User: The target is ribosomal-protein-alanine N-acetyltransferase from Maritalea.

Target sequence: MLKLATDRLYLRPPQMDDAAAIAAALSRYEVAKDMAHVPHPYSLEDAQAWLERQPQISPPYGQKFAIFTHEDQFCGMTGFTEREELPSLGYYMHPDFWGQGLMTEANWALIKWLFNGPGAPKITSGVFDYNIASLKVQQKLGFQTVGQSQVQSLAQNKEFAHIDTELTKDAFENAAPTLATLRKNT

Starting binder: MILKTLDYGKYVAYVVRKEPDSKEFLLEFVYKEDIESGSPAVLIEFDLTSPSEESIKEGLEEAKKYLR

Modelled complex:
Amino acid sequence: MLKLATDRLYLRPPQMDDAAAIAAALSRYEVAKDMAHVPHPYSLEDAQAWLERQPQISPPYGQKFAIFTHEDQFCGMTGFTEREELPSLGYYMHPDFWGQGLMTEANWALIKWLFNGPGAPKITSGVFDYNIASLKVQQKLGFQTVGQSQVQSLAQNKEFAHIDTELTKDAFENAAPTLATLRKNT
Amino acid sequence: MILKTLDYGKYVAYVVRKEPDSKEFLLEFVYKEDIESGSPAVLIEFDLTSPSEESIKEGLEEAKKYLR
Repeated sequence: MLKLATDRLYLRPPQMDDAAAIAAALSRYEVAKDMAHVPHPYSLEDAQAWLERQPQISPPYGQKFAIFTHEDQFCGMTGFTEREELPSLGYYMHPDFWGQGLMTEANWALIKWLFNGPGAPKITSGVFDYNIASLKVQQKLGFQTVGQSQVQSLAQNKEFAHIDTELTKDAFENAAPTLATLRKNT
Repeated sequence: MILKTLDYGKYVAYVVRKEPDSKEFLLEFVYKEDIESGSPAVLIEFDLTSPSEESIKEGLEEAKKYLR
């Protein structure tokens, strides 16, 4: 089974046994409100249904990864959904793991694997305009704004401005050495 | 613990015992550019049944699906 490992994290495809941890994270309103397609309340049954849909997706453009510490604590999720033959990046992290650079570290490993393994012309993504933390994650990874749209938040039952972003391999590589230098701390 | 090191194109592959006295093994890949440039390594890992040549060959074929 494919696993990506970093200094603090490992990423592996989600499994049915992850359902309770997924529900614990996505049932948090502060997580769900920033995801377009996550309802509130979010149940164990919602996580199980989502997991049943995942395992038949071949890499790379539909591949999802559950994120763990090396002590096997579930932190969150990242991965791609295929849209218009391009990988679209989506992610979340349980609030207990916020503010530690872990989301950036996980996405960096995932994106490095995608561009240097299977390949893609670019990665697409997007963030609600009020989600400053996620915008900073995308900036650190080299994502560039390409437009704006209106997207419904299911949890908030309202549309919000959504900043549409893209990432090329060149932009990622220009950002990665700077990020790696800052994170290494010598 | 690293048991064997293999050249695998743009990667270096390691056959690794997960922990001391473990009967669990991994096939780990590191980008050569990360070794040469001093950038932080990303490990790409697959479970390995055993350190035998047959198991390593099977593991490399499985990894090939993800490491173009």

Expert: All structures and outcomes here are computed predictions, untested by experiment.

User: Binder Leu43 makes a backbone hydrogen bond with target Ala5. What's the predicted binding verdict on L43E?

Expert: Unfavorable: weaker predicted binding, so the starting design remains the parent. The variant cannot be placed reliably on the target, leaving no contacts to explain the loss. A negative charge may be poorly tolerated here.

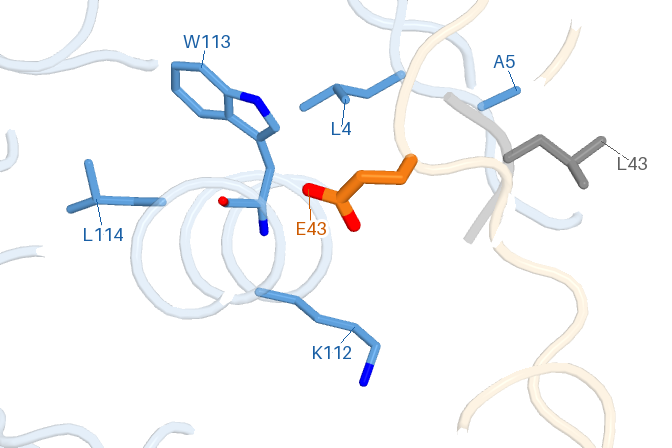
L43E laid onto the parent's pose near target Leu4, Ala5 and Trp113, with the old side chain gray, the new one orange and target residues blue. These views use one predicted model apiece and draw its polar contacts as dashes; the text follows the consensus of the predictions, so the two can differ.

User: Binder Tyr31 rests against target Lys112 and Asn116. If Y31I were made, would you expect a stronger or weaker binder?

Expert: Much stronger, as predicted, and this becomes the parent. Ile31 keeps the Asn116 contact, and the pose shifts, bringing binder Leu43 against target Lys112, Trp113 and Asn116. Binder Glu33 loses its salt bridge to Lys112, and binder Val42 leaves target Trp108 and Ala109. The smaller side chain probably lets the binder settle better against this helix.

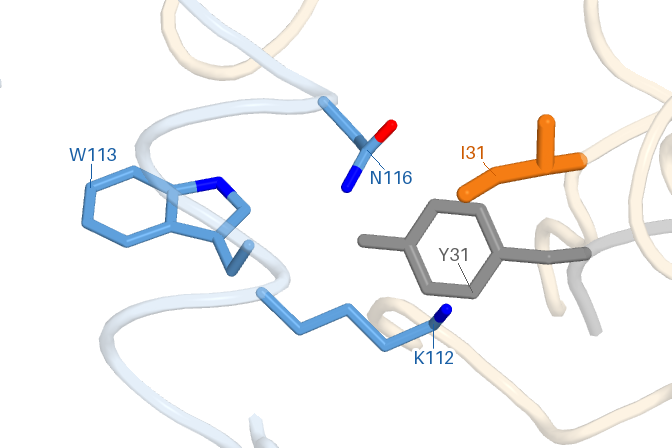
Y31I with target Lys112, Trp113 and Asn116.

User: Binder Ala41 grazes target Arg183, and binder Val42 touches target Thr186. Claim: A41L+V42L and the parent bind about equally. True or false?

Expert: False; the variant is predicted to bind better, and both mutations carry forward. In a shifted pose, Leu42 nestles against target Trp108, Ala109, Lys112 and Trp113, while Leu41 only brushes Ala5 and Trp108. Binder Leu43 trades its helix contacts for backbone pairing with target Ala5. Filling that largely nonpolar patch plausibly helps, though this design cannot separate the mutations.

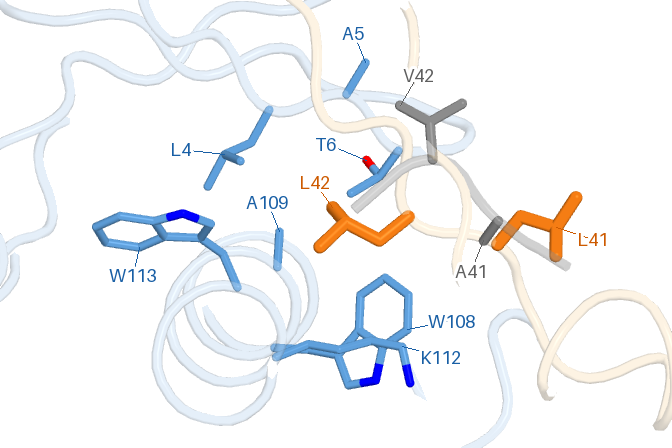
A41L+V42L with target Ala5, Trp108, Ala109, Lys112 and Trp113.

User: Binder Pro40 lies against target Trp108, and binder Phe46 against target Leu2. Evaluate the effect of P40D+F46I on predicted affinity.

Expert: Predicted affinity decreases sharply, so the parent stays. Asp40 just reaches target Arg183 and Asn185, while Ile46 still meets Leu2. The pose moves, pulling binder Leu42 off target Trp108 and Ala109. Losing proline's rigidity or the aromatic ring could be responsible.

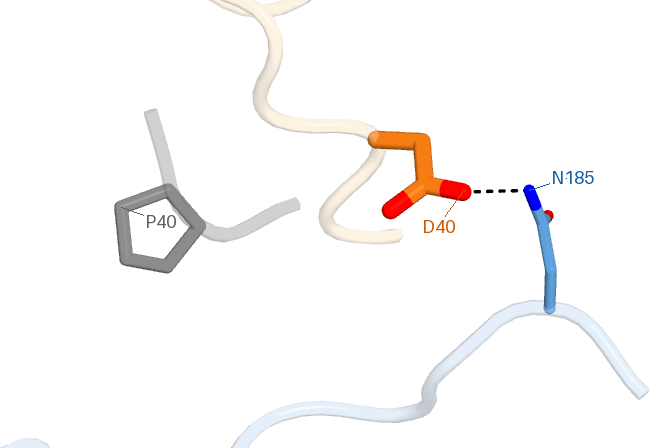
P40D near target Asn185, with the old binder laid onto the new pose.

User: Binder Glu28 has no lasting contact with the target. After E28R, does predicted binding go down?

Expert: No, it goes up instead, and this design becomes the parent. Arg28 makes no lasting contact either. Elsewhere, binder Ser39 now touches target Thr178 and hydrogen-bonds to the backbone of Leu179 and Ala180, while binder Pro40 leaves target Trp108. The effect seems indirect, perhaps through charge or loop positioning.

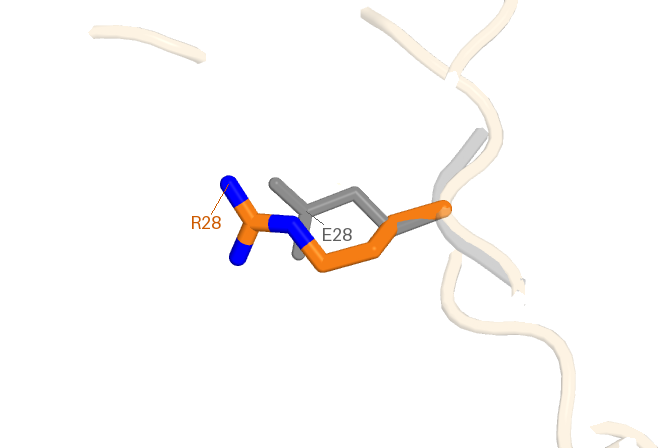
E28R, with no target residue close enough to draw.

User: Binder Tyr11 hydrogen-bonds to the backbone of target Asn116. Binder Tyr66 lies against target Leu2 and Trp113, with a backbone hydrogen bond to the latter. Does Y11D+Y66Q enhance binding?

Expert: No, it greatly reduces predicted binding, and the parent stands. No dependable pose emerges. Replacing both aromatic rings with smaller polar groups probably removes important packing, but either mutation could dominate.

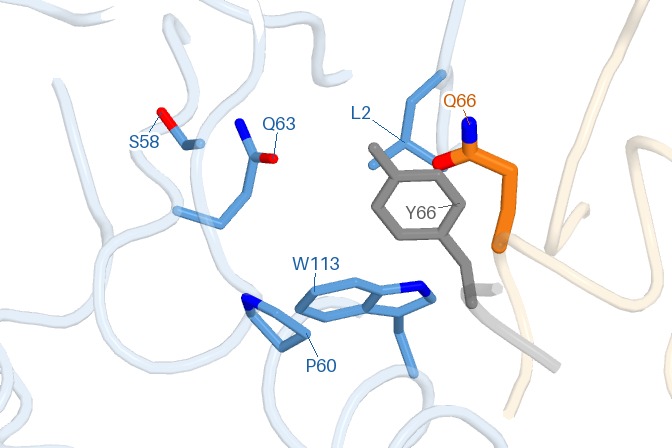
Y66Q with target Leu2, Gln63 and Trp113.

User: Binder Glu45 pairs with target Lys3 through a backbone hydrogen bond. What's the verdict on E45I?

Expert: Indifferent: no real change in predicted binding, so it is not kept. Ile45 preserves the hydrogen bond and leans against Lys3. Strand pairing uses main-chain atoms, which likely explains why the acid is dispensable.

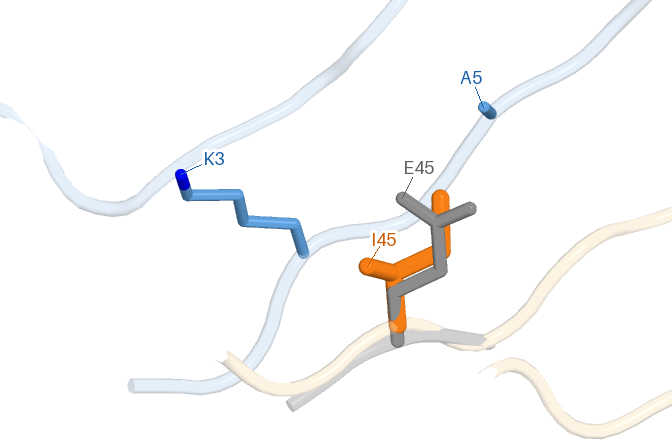
E45I with target Lys3 and Ala5.

User: Binder Leu67 only skims target Trp113 and Gly117. Would L67A be a stronger or weaker binder?

Expert: Much weaker in the prediction, and it is dropped. Ala67 skims target Gly117 and Pro118. Such light contacts don't explain so large a loss. Leucine may support the binder's own fold or position its neighbor Tyr66.

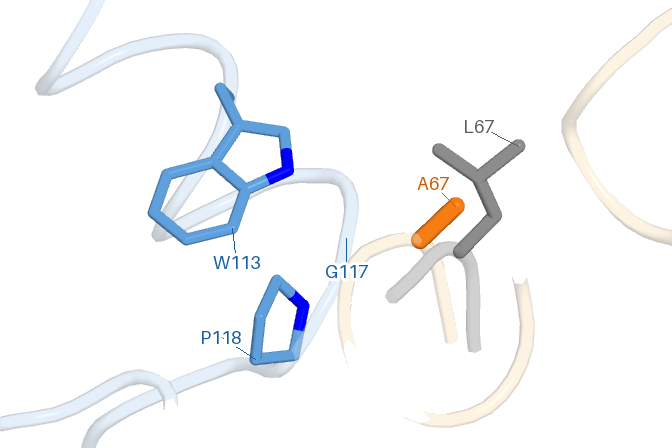
L67A with target Trp113, Gly117 and Pro118.

User: Binder Leu42 contacts target Trp108, Ala109, Lys112 and Trp113, and binder Phe46 contacts target Leu2. Claim: L42F+F46L binds about as well as the parent. True or false?

Expert: False; it is predicted to bind far worse, so the parent stays. Both new residues keep the same partners, but binder Ser39 loses its hold on target Thr178 and Leu179. Phenylalanine may be too bulky at 42, or leucine may cover Leu2 less well.

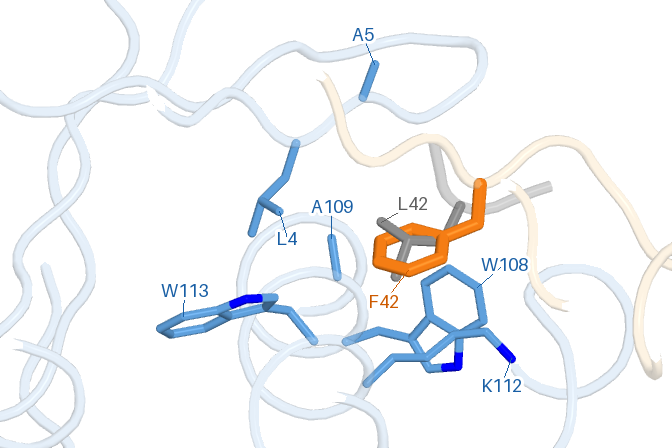
L42F with target Trp108, Ala109, Lys112 and Trp113.

User: Binder Leu41 brushes target Ala5 and Thr6, while binder Leu43 rests on Ala5 and pairs with its backbone. Evaluate L41F+L43H.

Expert: Predicted affinity decreases, and neither mutation is kept. Phe41 reaches target Leu179, and His43 retains the backbone bond but loses the packing. Binder Glu45 gains a salt bridge to target Lys3, yet binder Ser39 loses its hydrogen bonds. The larger ring at 41 may displace that loop, though histidine could also contribute.

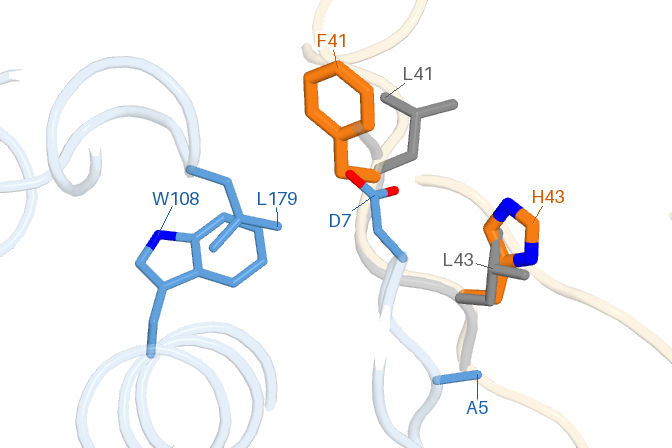
L41F+L43H with target Ala5, Asp7, Trp108 and Leu179.

User: Binder Leu42 sits among target Trp108, Ala109, Lys112 and Trp113. Does predicted binding go down after L42V?

Expert: Yes, it goes down, so leucine stays. Val42 keeps its other partners but no longer reaches Trp113, and binder Ser39 loses its bond to target Leu179. This lone reversal shows that Leu42 matters in the modelled parent, probably because its extra length fills the patch.

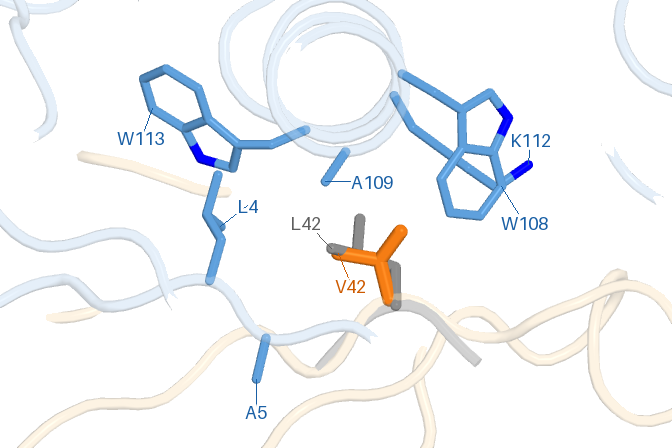
L42V with target Trp108, Ala109, Lys112 and Trp113.

User: Binder Leu41 lightly contacts target Ala5 and Thr6, and binder Phe46 covers target Leu2. Does L41F+F46V enhance binding?

Expert: No, it reduces predicted binding, and the parent is unchanged. Val46 still touches Leu2, while Phe41 lands on target Trp108 and Lys112. The pose shifts, separating binder Lys10 from target Asn116 and binder Ile31 from target Lys112. Each design so far with Phe41 or without Phe46 fares worse, but neither change appears alone.

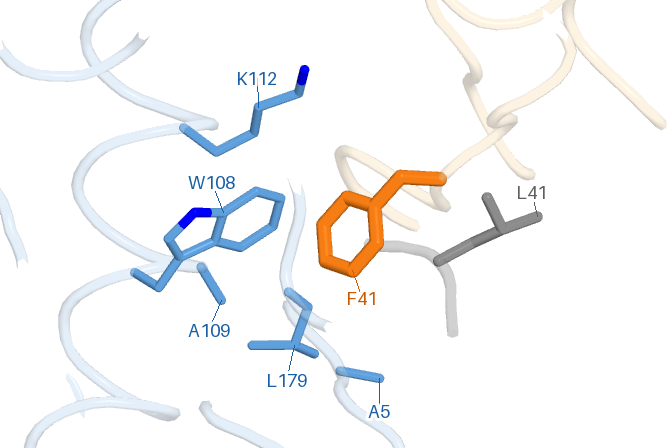
L41F with target Trp108, Lys112 and Leu179.

User: Binder Leu43 has both side-chain and backbone contact with target Ala5. What's the verdict on L43K?

Expert: Indifferent: predicted binding holds about level, and the parent stays. Lys43 keeps the backbone bond without the packing, and binder Glu45 gains a salt bridge to target Lys3. The backbone seems to matter more than leucine's packing. Glutamate's earlier loss may reflect the sign of its charge, although that design had a different parent.

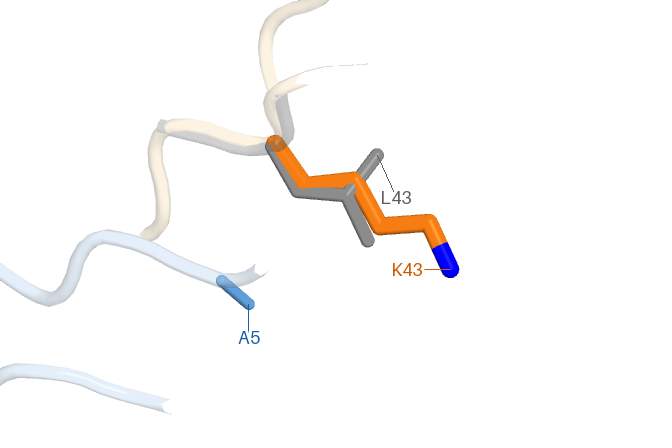
L43K with target Ala5.

User: Binder Asp47 forms a salt bridge with target Lys3. With D47N, would you expect a stronger or weaker binder?

Expert: Neither; predicted binding is comparable, so Asp47 remains. The neutral Asn47 only grazes target Met1, but binder Glu45 takes over the bridge to Lys3. The neighboring acid probably compensates.

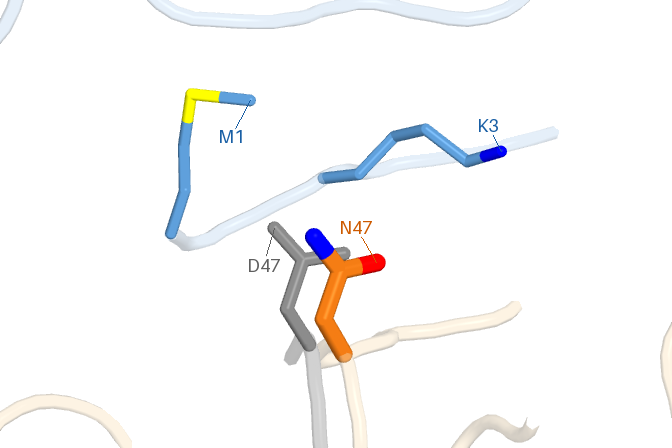
D47N with target Met1 and Lys3.

User: Binder Tyr11 hydrogen-bonds to the backbone of target Asn116, and binder Glu45 to that of target Lys3. Claim: Y11T+E45Y and the parent bind about equally. True or false?

Expert: False; the variant is predicted to bind worse and is set aside. Tyr45 keeps the backbone bond and spreads over target Lys3, Leu4 and Ala5. Thr11 makes no lasting contact, and binder Lys10 also lets go of Asn116. Threonine is probably too short to stand in for tyrosine, though a cost from Tyr45 cannot be excluded.

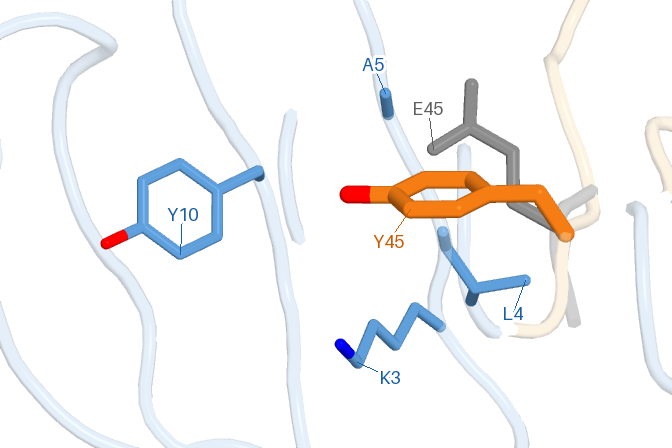
E45Y with target Lys3, Leu4 and Ala5.

User: Binder Lys10 hydrogen-bonds to the backbone of target Asn116 but sits near the like charge of target Lys169. Binder Ser39 touches target Thr178 and bonds to the backbone of Leu179 and Ala180. Evaluate K10E+S39E.

Expert: Predicted affinity decreases, so the parent stays. Glu10 has no stable partner, and Glu39 keeps only the Thr178 contact. The lost hydrogen bonds apparently outweigh any relief from charge repulsion, with each mutation's share unknown.

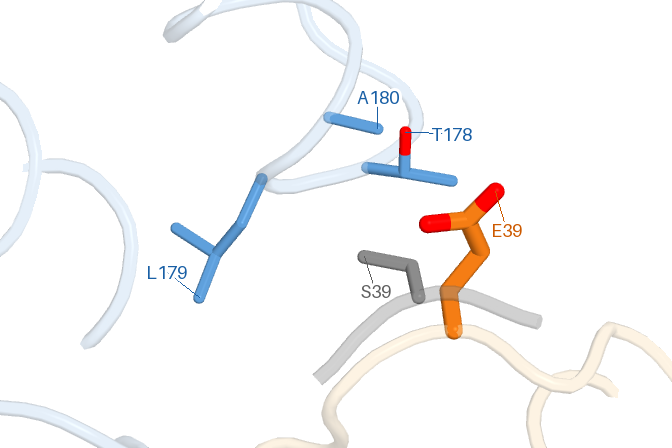
S39E with target Thr178, Leu179 and Ala180.

User: Binder Pro40 rests against target Asp7, and binder Arg68 brushes target Gly117 and Pro118. After P40F+R68H, does predicted binding go down?

Expert: Yes, it goes down, and the parent is retained. His68 makes the same faint contacts, while Phe40 moves onto target Ala180 and binder Ser39 loses its grip on target Thr178, Leu179 and Ala180. Proline may hold this loop in shape, but it is never replaced alone.

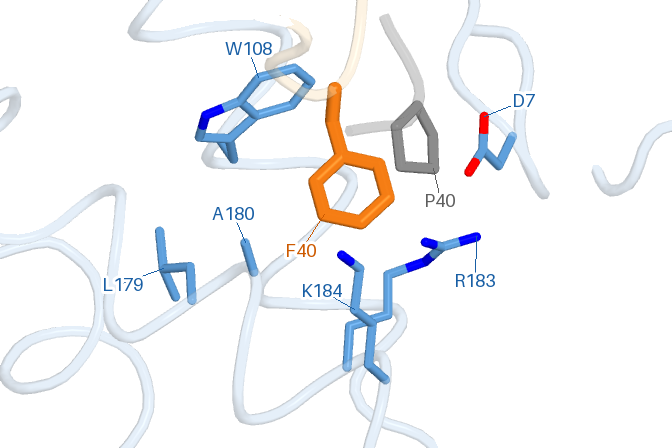
P40F with target Asp7, Leu179 and Ala180.

User: Which design is best overall?

Expert: The one carrying E28R+Y31I+A41L+V42L. It is predicted to bind far better than the start, with a confidently modelled interface.

Final binder: MILKTLDYGKYVAYVVRKEPDSKEFLLRFVIKEDIESGSPLLLIEFDLTSPSEESIKEGLEEAKKYLR

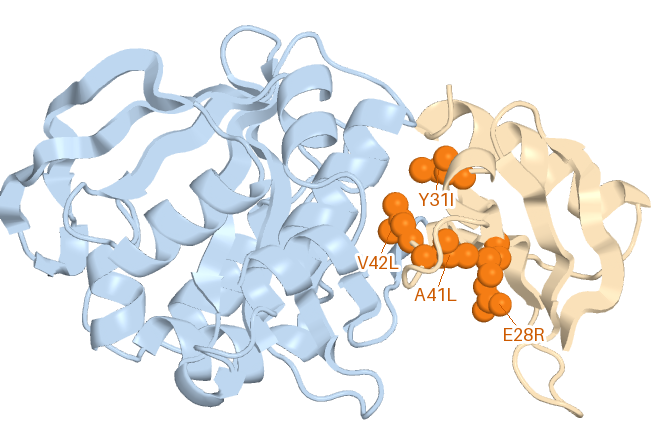
The whole final complex, with the target pale blue, the binder pale orange and side chains that differ from the start as orange spheres.

User: What does this target want from a binder?

Expert: The predictions favor a strand that pairs with target Lys3 and Ala5 through the backbone of binder positions 45 and 43. Those side chains have some freedom, accepting isoleucine and lysine respectively. Nonpolar packing accompanies the pairing: binder Leu42 fills the patch around target Trp108 and Trp113, binder Ile31 meets target Lys112 and Asn116, and binder Ile44, Phe46 and Tyr66 cover target Leu2, Leu4 and Trp113.

The favored polar contacts run from binder Lys10 and Tyr11 to the backbone of target Asn116, and from a small binder Ser39, beside Pro40, to that of target Leu179 and Ala180. Binder Asp34 and Asp47 bridge to target Lys112 and Lys3, though Asp47 is replaceable. Binder Arg28 and Leu67 are favored despite little or no direct contact.

The predictions argue against shortening binder Leu42 or Leu67, and against glutamate at 43 in the starting design. More tentatively, since the evidence comes from paired mutations, they disfavor phenylalanine at 41 or 42, replacing Lys10, Ser39 or Pro40, and removing the aromatic rings at 11, 46 and 66.